# Side-chain recognition of an ArsR-type domain by a minibinder

The target was an HTH arsR-type domain-containing protein from Actinomycetota.

Target sequence: MSIKPVVTQNTTAMTPGSDEGTFPTGPVAGVQQLLVALADPVRLEMVRRLRNTGVPMACAQLYDGINKSTATHHFKTLREAGITERLVIDGQTHQRLRADEVDAAVPGLLDSIVDSANREATARVGS

Starting minibinder: QEITDDELYEETLHEFEEMGIGREFKRFMSREDFKEFLEKTDAGSAWDEAAIFLRRKIAEERAAQ

Here is the predicted structure of the unmutated complex.
């Protein structure tokens, strides 16, 4: 049973927070907070991309056309809700969707929402 | 819809206040320090890097007492 994703590599930047006293991602939030976290078009798209790929994604792959402060806010909101967690892979920050954890907390929620978001994305010209 | 650096600072301060370290955040991470921090970190890691910095400064302060 794997309990960890890909082993991270240190670059000239900081190592993963194992030795720095980080604030780890908490448990998956209650359903109301989950709904609030997903009720934004940018955050919903981030989650849709993560669910569809099924693997951690570099942060830059998860947003387009917004400034860094806005993107930072969105990543923070998803992390506070327990929907995503941060990983460092090859010295680059990635986001991992905590799909199994969210499903354990609210069965069926994530897949229902992502399926609907996928149908909406298919109905429009590609973004 | 868009947030400014100042708005993100206030949001982050309120979050750290709810965690009980808002005074430490204001003391060790001024508004200008936070903006510089955002410029130097990528969007996905900025909050975590700020949290790491604060935990280190708090630990250093406690060890000096």
């Amino acid at each position: 049973m794997s309990i960890k994703p890909v082993v991270t590599q240190n670059t000239t930047a900081m190592t993963p927070g194992s030795d720095e006293g980080t604030f780890p991602t908490g448990p998956v939030a209650g359903v109301q907070q989950l709904l609030v976290a997903l009720a934004d078009p940018v955050r919903l798209e981030m989650v849709r991309r993560l669910r569809n790929t099924g693997v951690p994604m570099a942060c830059a792959q998860l947003y387009d056309g917004i400034n860094k402060s806005t993107a930072t806010h969105h990543f923070k909101t998803l992390r506070e809700a327990g929907i995503t967690e941060r990983l460092v892979i090859d010295g680059q920050t990635h986001q991992r969707l905590r799909a199994d954890e969210v499903d354990a907390a609210v069965p069926g929620l994530l897949d229902s929402i992502v399926d609907s978001a996928n149908r909406e994305a298919t109905a429009r010209v590609g973004s | 819809q868009e947030i400014t650096d100042d708005e993100l600072y206030e949001e982050t301060l309120h979050e750290f206040e709810e965690m009980g370290i808002g005074r430490e955040f204001k003391r060790f991470m001024s508004r200008e320090d936070f903006k510089e921090f955002l410029e130097k970190t990528d969007a996905g890691s900025a909050w975590d890097e700020a949290a790491i910095f604060l935990r280190r400064k708090i630990a250093e302060e406690r060890a000096a007492q």

All structures and outcomes were computed, and nothing said about binding was checked by experiment.

## Helix 4 and the amino-terminal contacts

The first candidate changed the binder's Glu39 to Asp and Asp48 to Glu. Glu39, in helix 3, had grazed the target's Lys68, and Asp48, in helix 4, had formed a salt bridge with its Arg86. Computed binding held level, so the starting design remained the baseline, the best design so far. Asp39 made a backbone hydrogen bond to Lys68, while Glu48 lay against the target's Phe23 and Arg86 without the bridge, perhaps an even trade.

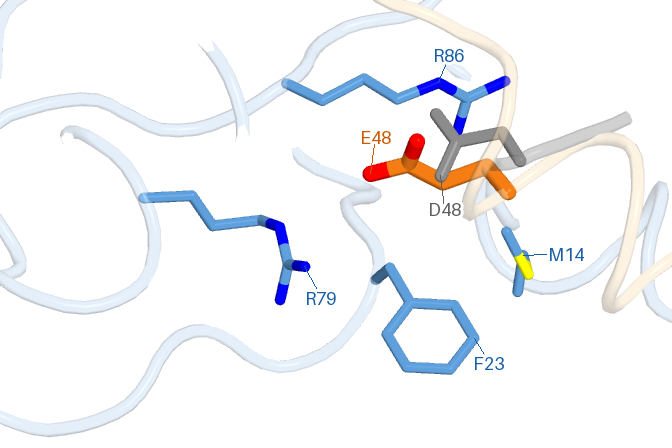
Asp48 to Glu near the target's Phe23, Arg79 and Arg86, with the old binder overlaid on the new pose (old side chain gray, new orange, target residues blue). In every panel, a dashed line is a polar contact in that particular model; the text counts only contacts that most of the models share.

Next came Leu8 to Met and Ala43 to Phe. In helix 1, Leu8 had rested on the target's Ser69, Thr72 and His73. Ala43, in helix 4, had nestled against the target's Tyr63, Ala71 and Phe75, its backbone hydrogen-bonded to Thr72. The predicted effect was strongly negative. No reliable pose emerged, possibly because a ring could not fit where a methyl group had sat, although Met8 may have contributed.

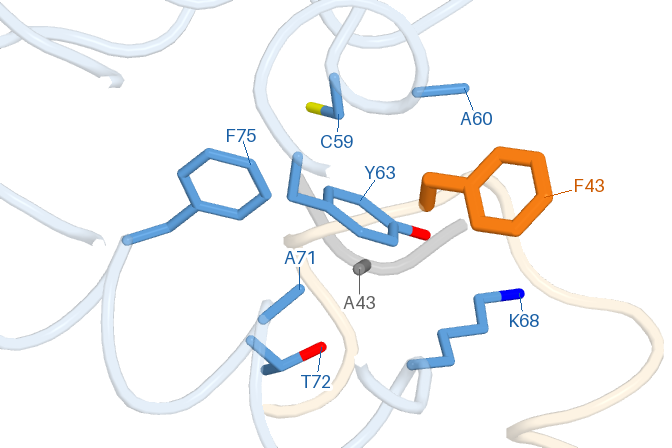
Ala43 to Phe among the target's Tyr63, Ala71, Thr72 and Phe75.

The third candidate combined Glu2 to Gln, Ala43 to Arg and Arg55 to Leu. Glu2 had hydrogen-bonded to the target's Asn67, Ala43 had occupied its snug site, and Arg55 had brushed the target's Glu20, Gly21 and Phe23. This design came out far behind in the prediction and could not be placed with confidence. A long, charged side chain in alanine's small space was a plausible cause.

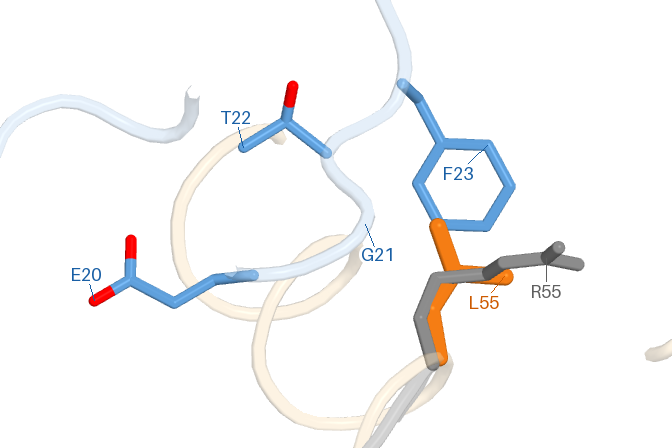
Arg55 to Leu near the target's Glu20, Gly21 and Phe23, with the variant overlaid on the earlier pose.

Leu8 to Tyr and Ala43 to Val revisited the binder's contacts on either side of the target's Thr72. Computed binding went down. Tyr8 kept the target's Ser69 and Thr72 but missed His73. Val43 met the target's Cys59, Tyr63 and Lys68, giving up Ala71, Phe75 and the hydrogen bond. Even a small branch apparently kept the helix from seating closely, though position 43 was never changed alone.

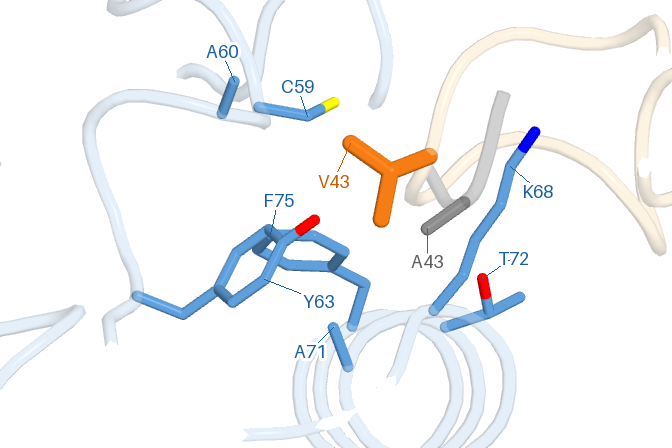
Ala43 to Val beside the target's Cys59, Tyr63, Lys68 and Phe75.

Gln1 to His, Ile3 to Pro and Ile52 to Thr followed. Gln1 had skimmed the target's Thr70, and Ile52 had lacked a steady partner. Ile3 had leaned on the target's Thr70 and His73, with backbone hydrogen bonds to Asn67 and Thr70. The candidate underperformed badly in silico and yielded no trustworthy pose. Proline lacks an amide hydrogen and restricts the backbone, so it may have disrupted those bonds.

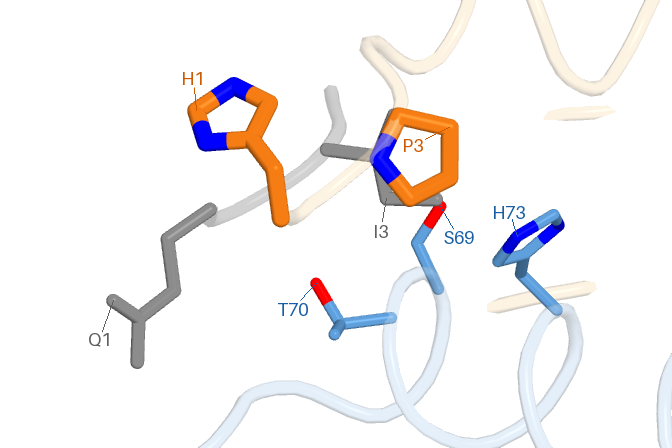
Ile3 to Pro and Gln1 to His near the target's Ser69, Thr70 and His73.

## The surface around the target's Phe23

A single substitution, Ala51 to Trp, enlarged a helix 4 residue that had touched the target's Phe23. The prediction was essentially unchanged. Trp51 met the same ring, suggesting that this position had room for bulk but little to gain from it.

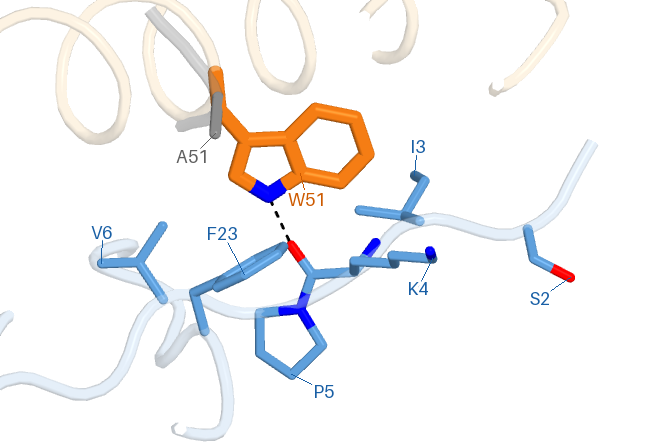
Ala51 to Trp with the target's Phe23 and residues Ser2 to Val6.

Asp42 to Leu was paired with Trp47 to Lys. Asp42, in the loop before helix 4, had lightly touched the target's Cys59, Lys68 and Thr93, while Trp47 had lain against its Phe23. The pair was expected to hurt severely, and the pose became uncertain. Losing an aromatic contact and an acid beside a basic surface could each have mattered.

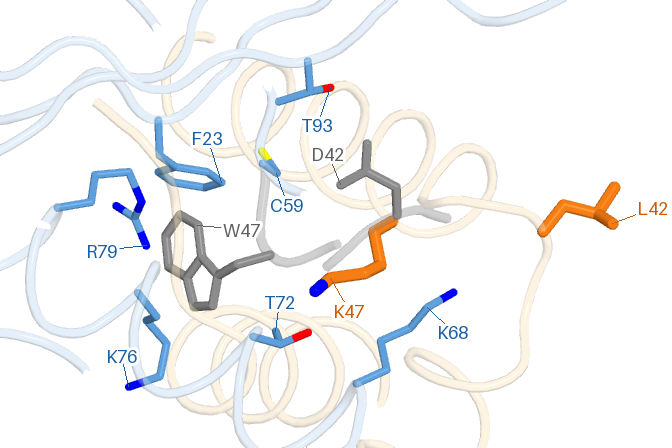
Trp47 to Lys and Asp42 to Leu near the target's Phe23, Lys68 and Lys76, with the variant overlaid on the earlier pose.

Another candidate carried Ser45 to Gly and Trp47 to Tyr. Ser45 had only skirted the target's Arg86 and Thr93, and Trp47 had covered its Phe23. Computed binding went up, making this the baseline. Gly45 stayed peripheral, Tyr47 reached the target's Lys76 and Arg79 as well as Phe23, and the binder's Asp42 gained a hydrogen bond to the target's Thr93 backbone. Smaller residues may have let helix 4 settle better, but their shares could not be separated.

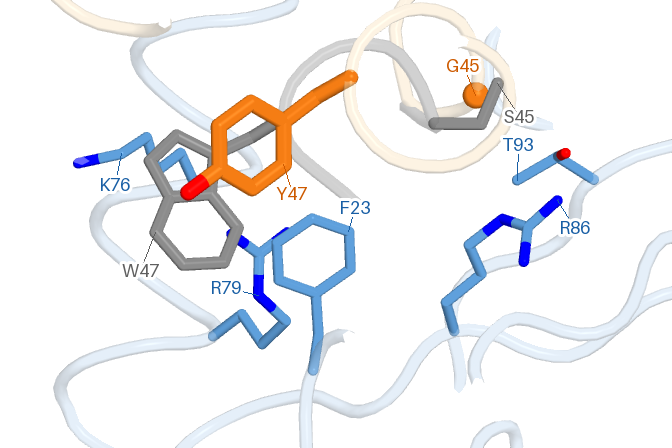
Trp47 to Tyr and Ser45 to Gly with the target's Phe23, Lys76, Arg79 and Arg86.

Ala46 to Ile and Tyr47 to Phe then altered a residue with no steady contact and the ring beside it. The predicted effect was positive, and both substitutions entered the baseline. Ile46 reached the target's Thr72, Phe47 retained only its Phe23, and the binder's Ala43 lost the target's Ala71. Isoleucine's added nonpolar surface possibly outweighed those losses.

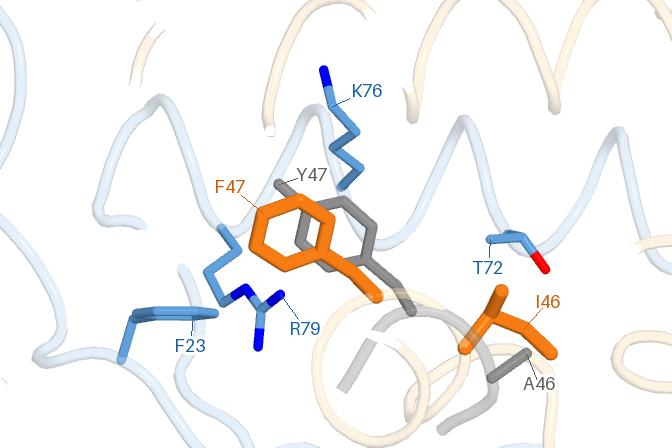
Tyr47 to Phe and Ala46 to Ile with the target's Phe23, Thr72, Lys76 and Arg79.

The next substitutions were Glu2 to Ala, Thr4 to Glu and Asp48 to Lys. Glu2 and Thr4 had made glancing contacts with the target's Asn67, Thr70 and Ser69, whereas Asp48 now bridged its Arg79 and Arg86. Computed binding fell sharply, leaving no dependable pose. A positive charge facing two arginines was the likeliest explanation.

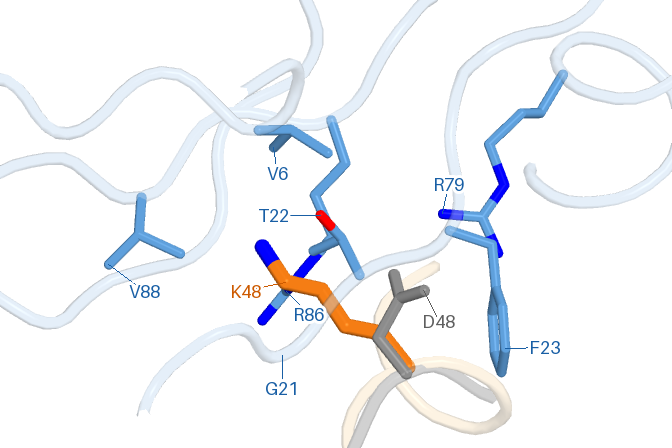
Asp48 to Lys near the target's Arg79 and Arg86, with the variant overlaid on the earlier pose.

Leu8 to Ala, Phe47 to Val and Glu49 to Gln were tried together. Leu8 had touched the target's Ser69 and Thr72, Phe47 had touched its Phe23, and Glu49 had paired with its Arg86. The candidate came out far behind in the prediction. Ala8 kept only Ser69, Val47 still met Phe23, and Gln49 hardly reached Arg86. The binder shifted, and its Glu11 and Glu15 lost their bridges to the target's Lys76, although Glu15 found Arg79. Reduced packing and lost charge probably acted together.

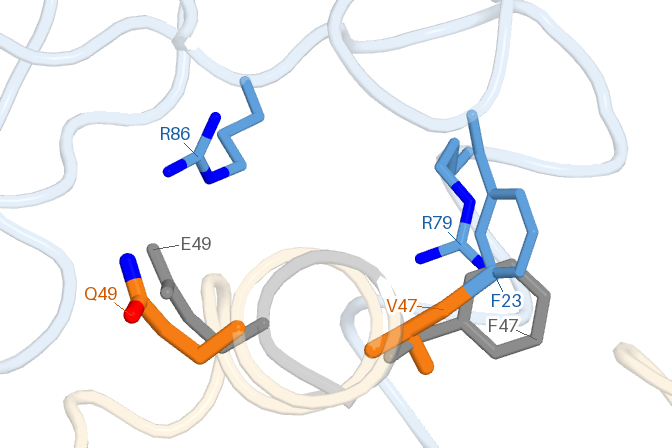
Phe47 to Val and Glu49 to Gln with the target's Phe23, Arg79 and Arg86.

Phe47 to Tyr, made alone, returned a hydroxyl to the ring lying against the target's Phe23. It outperformed the baseline in silico and replaced it. Tyr47 also touched the target's Thr72 and Lys76, and the binder's Ala43 regained the target's Ala71, though two contacts were lost elsewhere. A ring with a polar tip seemed to suit this partly polar site. Since tyrosine was favored, the earlier gain could be credited to Ile46.

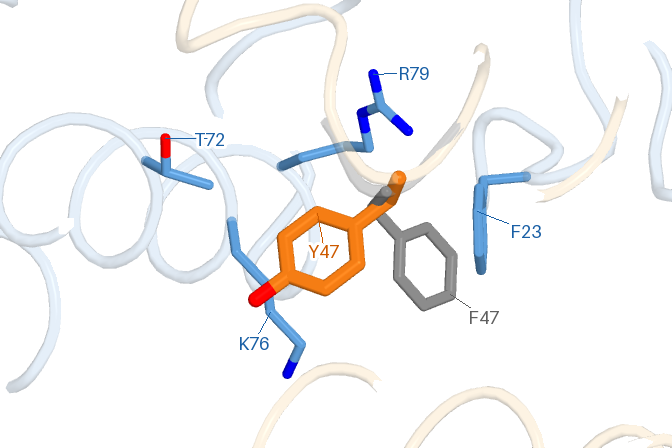
Phe47 to Tyr among the target's Phe23, Thr72, Lys76 and Arg79.

## Helix 1 and the flanks of the interface

Glu15 to Asp and Glu17 to Ser both lay in helix 1. Glu15 had touched the target's Phe23 and bridged its Lys76, close to the like charge of its Glu80. Glu17 had lacked a partner. Computed binding stayed about the same. In a shifted pose, Ser17 remained free, and Asp15 left Phe23 but kept both charged neighbors. The binder's Glu11 recovered its bridge to Lys76, perhaps compensating.

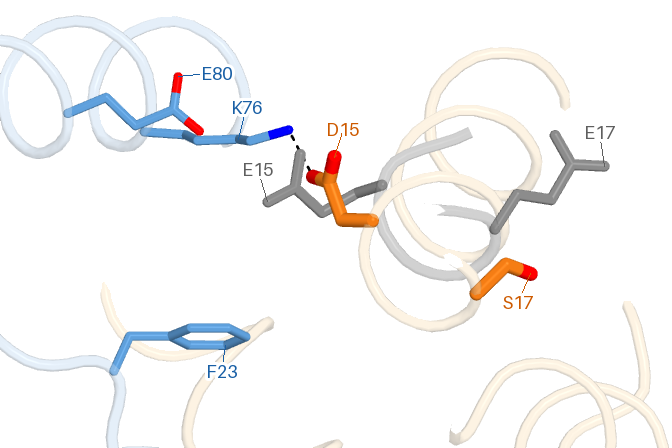
Glu15 to Asp and Glu17 to Ser with the target's Phe23, Lys76 and Glu80.

Phe16 to Tyr accompanied Asp48 to Glu. Phe16 had rested on the target's Phe23, and Asp48 had bridged its Arg79 and Arg86. The predicted effect was strongly negative. Tyr16 kept Phe23, while Glu48 lay against the target's Thr22, Phe23 and Arg86 with neither bridge. Glu48 had been tolerated in the first candidate, so the new hydroxyl was suspect, but the contacts did not settle the cause.

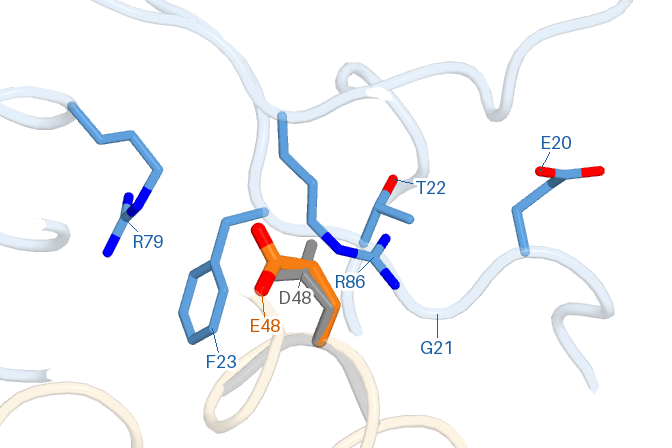
Asp48 to Glu near the target's Thr22, Phe23, Arg79 and Arg86.

Glu10 to Asp, Glu15 to Asp and Glu18 to Lys changed three helix 1 acids, of which only Glu15 had engaged the target, at Phe23 and Lys76. The candidate finished level in the prediction. Asp10 and Lys18 found no partners, and Asp15 again kept Lys76 while leaving Phe23. Charge apparently mattered more than length at position 15.

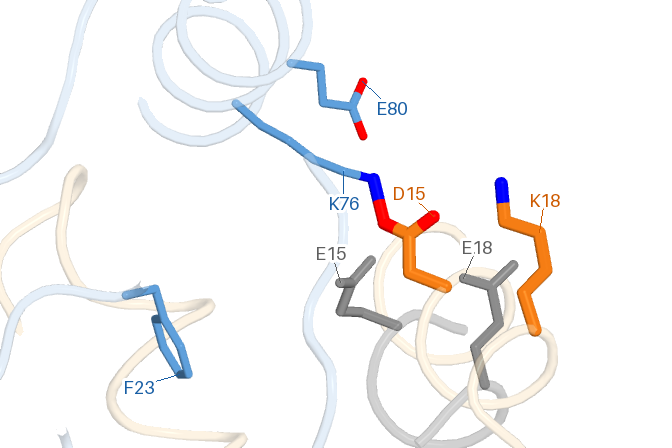
Glu15 to Asp and Glu18 to Lys with the target's Phe23, Lys76 and Glu80.

Thr12 to Ile, Glu18 to Lys and Glu39 to Asp involved little direct contact, with only Glu39 grazing the target's Lys68. The combination was expected to help and became the baseline. The new residues were no more engaged, yet the binder's Ala51 regained the target's Phe23, and its Arg55 hydrogen-bonded to the target's Thr22. The effect was presumably indirect. Lys18 and Asp39 had appeared in neutral candidates, which pointed toward Ile12 without isolating it.

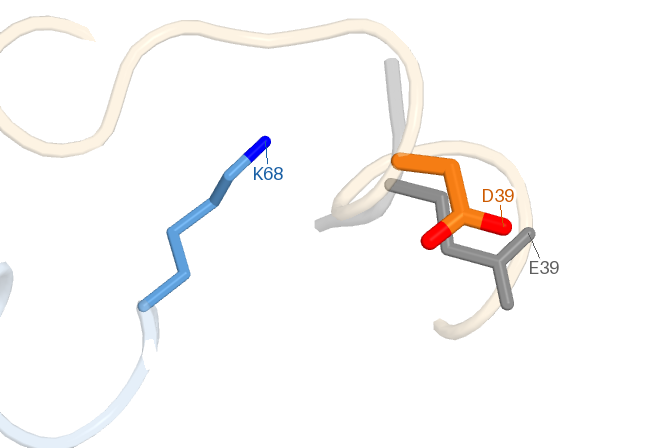
Glu39 to Asp beside the target's Lys68.

Ile3 to Glu was combined with Tyr47 to Lys. Ile3 had hydrogen-bonded through its backbone to the target's Asn67 and Thr70 and touched its Ser69 and His73. Tyr47 had spanned the target's Phe23, Thr72 and Lys76. Computed binding dropped steeply. The pose shifted, Glu3 held no steady contact, and Lys47 faced the like charge of Lys76. The binder's Glu15 and Phe16 also left Phe23. Charged residues seemed poor replacements at these two packing sites.

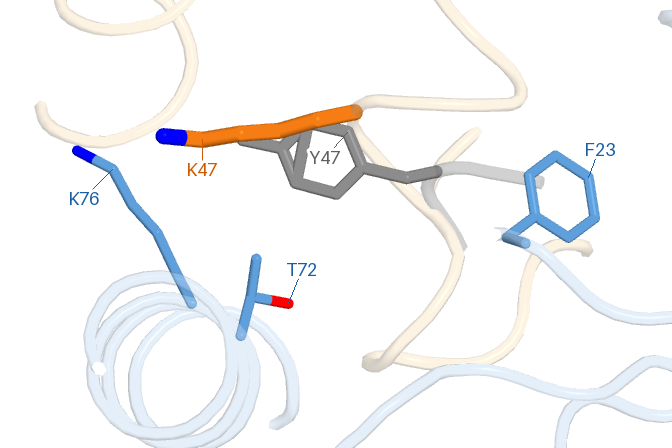
Tyr47 to Lys with the target's Phe23, Thr72 and Lys76.

Leu8 to Ile and Leu38 to Pro replaced a contact with the target's Ser69 and Thr72 and a helix 3 residue whose backbone had hydrogen-bonded to its Lys68. The candidate greatly underperformed in silico, with no convincing pose. Proline may have distorted helix 3, although isoleucine's different branching could also have interfered.

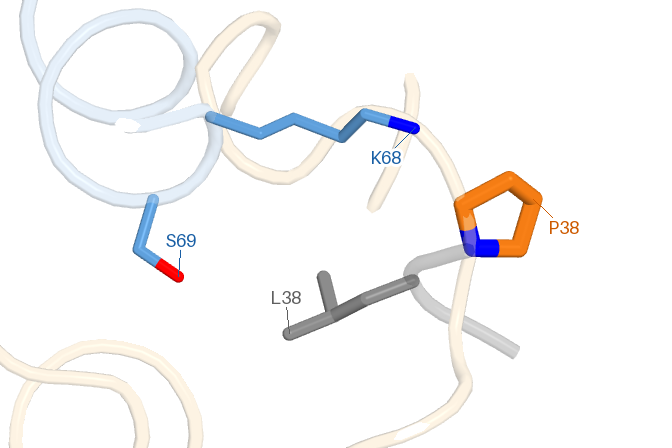
Leu38 to Pro near the target's Lys68 and Ser69, with the variant overlaid on the earlier pose.

Thr4 to Ala and Asp48 to Tyr exchanged a faint contact with the target's Ser69 and the acid bridging its Arg79 and Arg86. The predicted effect was neutral, and the baseline stood. Ala4 stayed marginal, while Tyr48 lay against the target's Asp19, Glu20 and Arg86. The binder's Glu49 also lost its bridge to Arg86, but its Glu11 regained one to the target's Lys76. New packing probably offset the lost ion pairs.

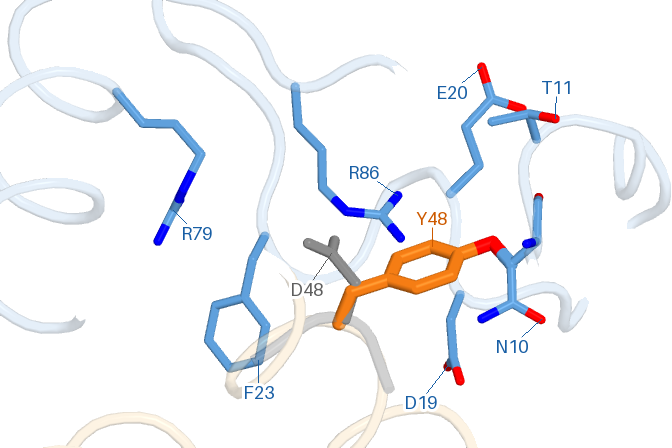
Asp48 to Tyr among the target's Asp19, Glu20, Arg79 and Arg86.

## The assembled interface

The best design carried Thr12 to Ile, Glu18 to Lys, Glu39 to Asp, Ser45 to Gly, Ala46 to Ile and Trp47 to Tyr. It came out far ahead of the start in the prediction, with a confidently modelled interface.

Final minibinder: QEITDDELYEEILHEFEKMGIGREFKRFMSREDFKEFLDKTDAGGIYDEAAIFLRRKIAEERAAQ

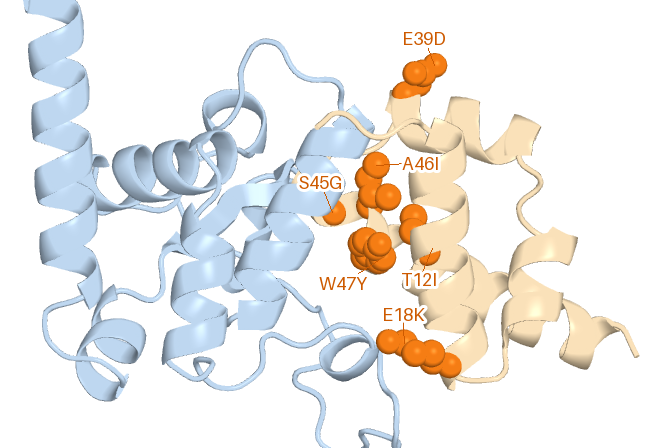
The final complex, with the target pale blue, the binder pale orange and side chains differing from the start as orange spheres.

The predictions favored a closely seated helix 4, with a small alanine at binder position 43 against the target's Tyr63, Ala71 and Phe75, and isoleucine at 46 against its Lys68 and Thr72. At 47 they preferred tyrosine, spanning the target's Phe23, Thr72 and Lys76. The binder's Phe16, Met19 and Ala51 completed the nonpolar cover of Phe23.

Around this core, the favored design kept Ile3 and Leu8 against the target's Ser69 to His73 stretch, with backbone hydrogen bonds from binder positions 3, 38 and 41. Acids at 15, 48 and 49 met the target's Lys76, Arg79 and Arg86, although tyrosine was tolerated at 48.

The substitutions to avoid, all judged from candidates with several changes, were anything larger than alanine at 43, lysine at 47 or 48, proline at 3 or 38, and loss of Leu8 or Phe16. Overall, the predictions favored closely fitted nonpolar side chains, bordered by acids facing the target's basic residues.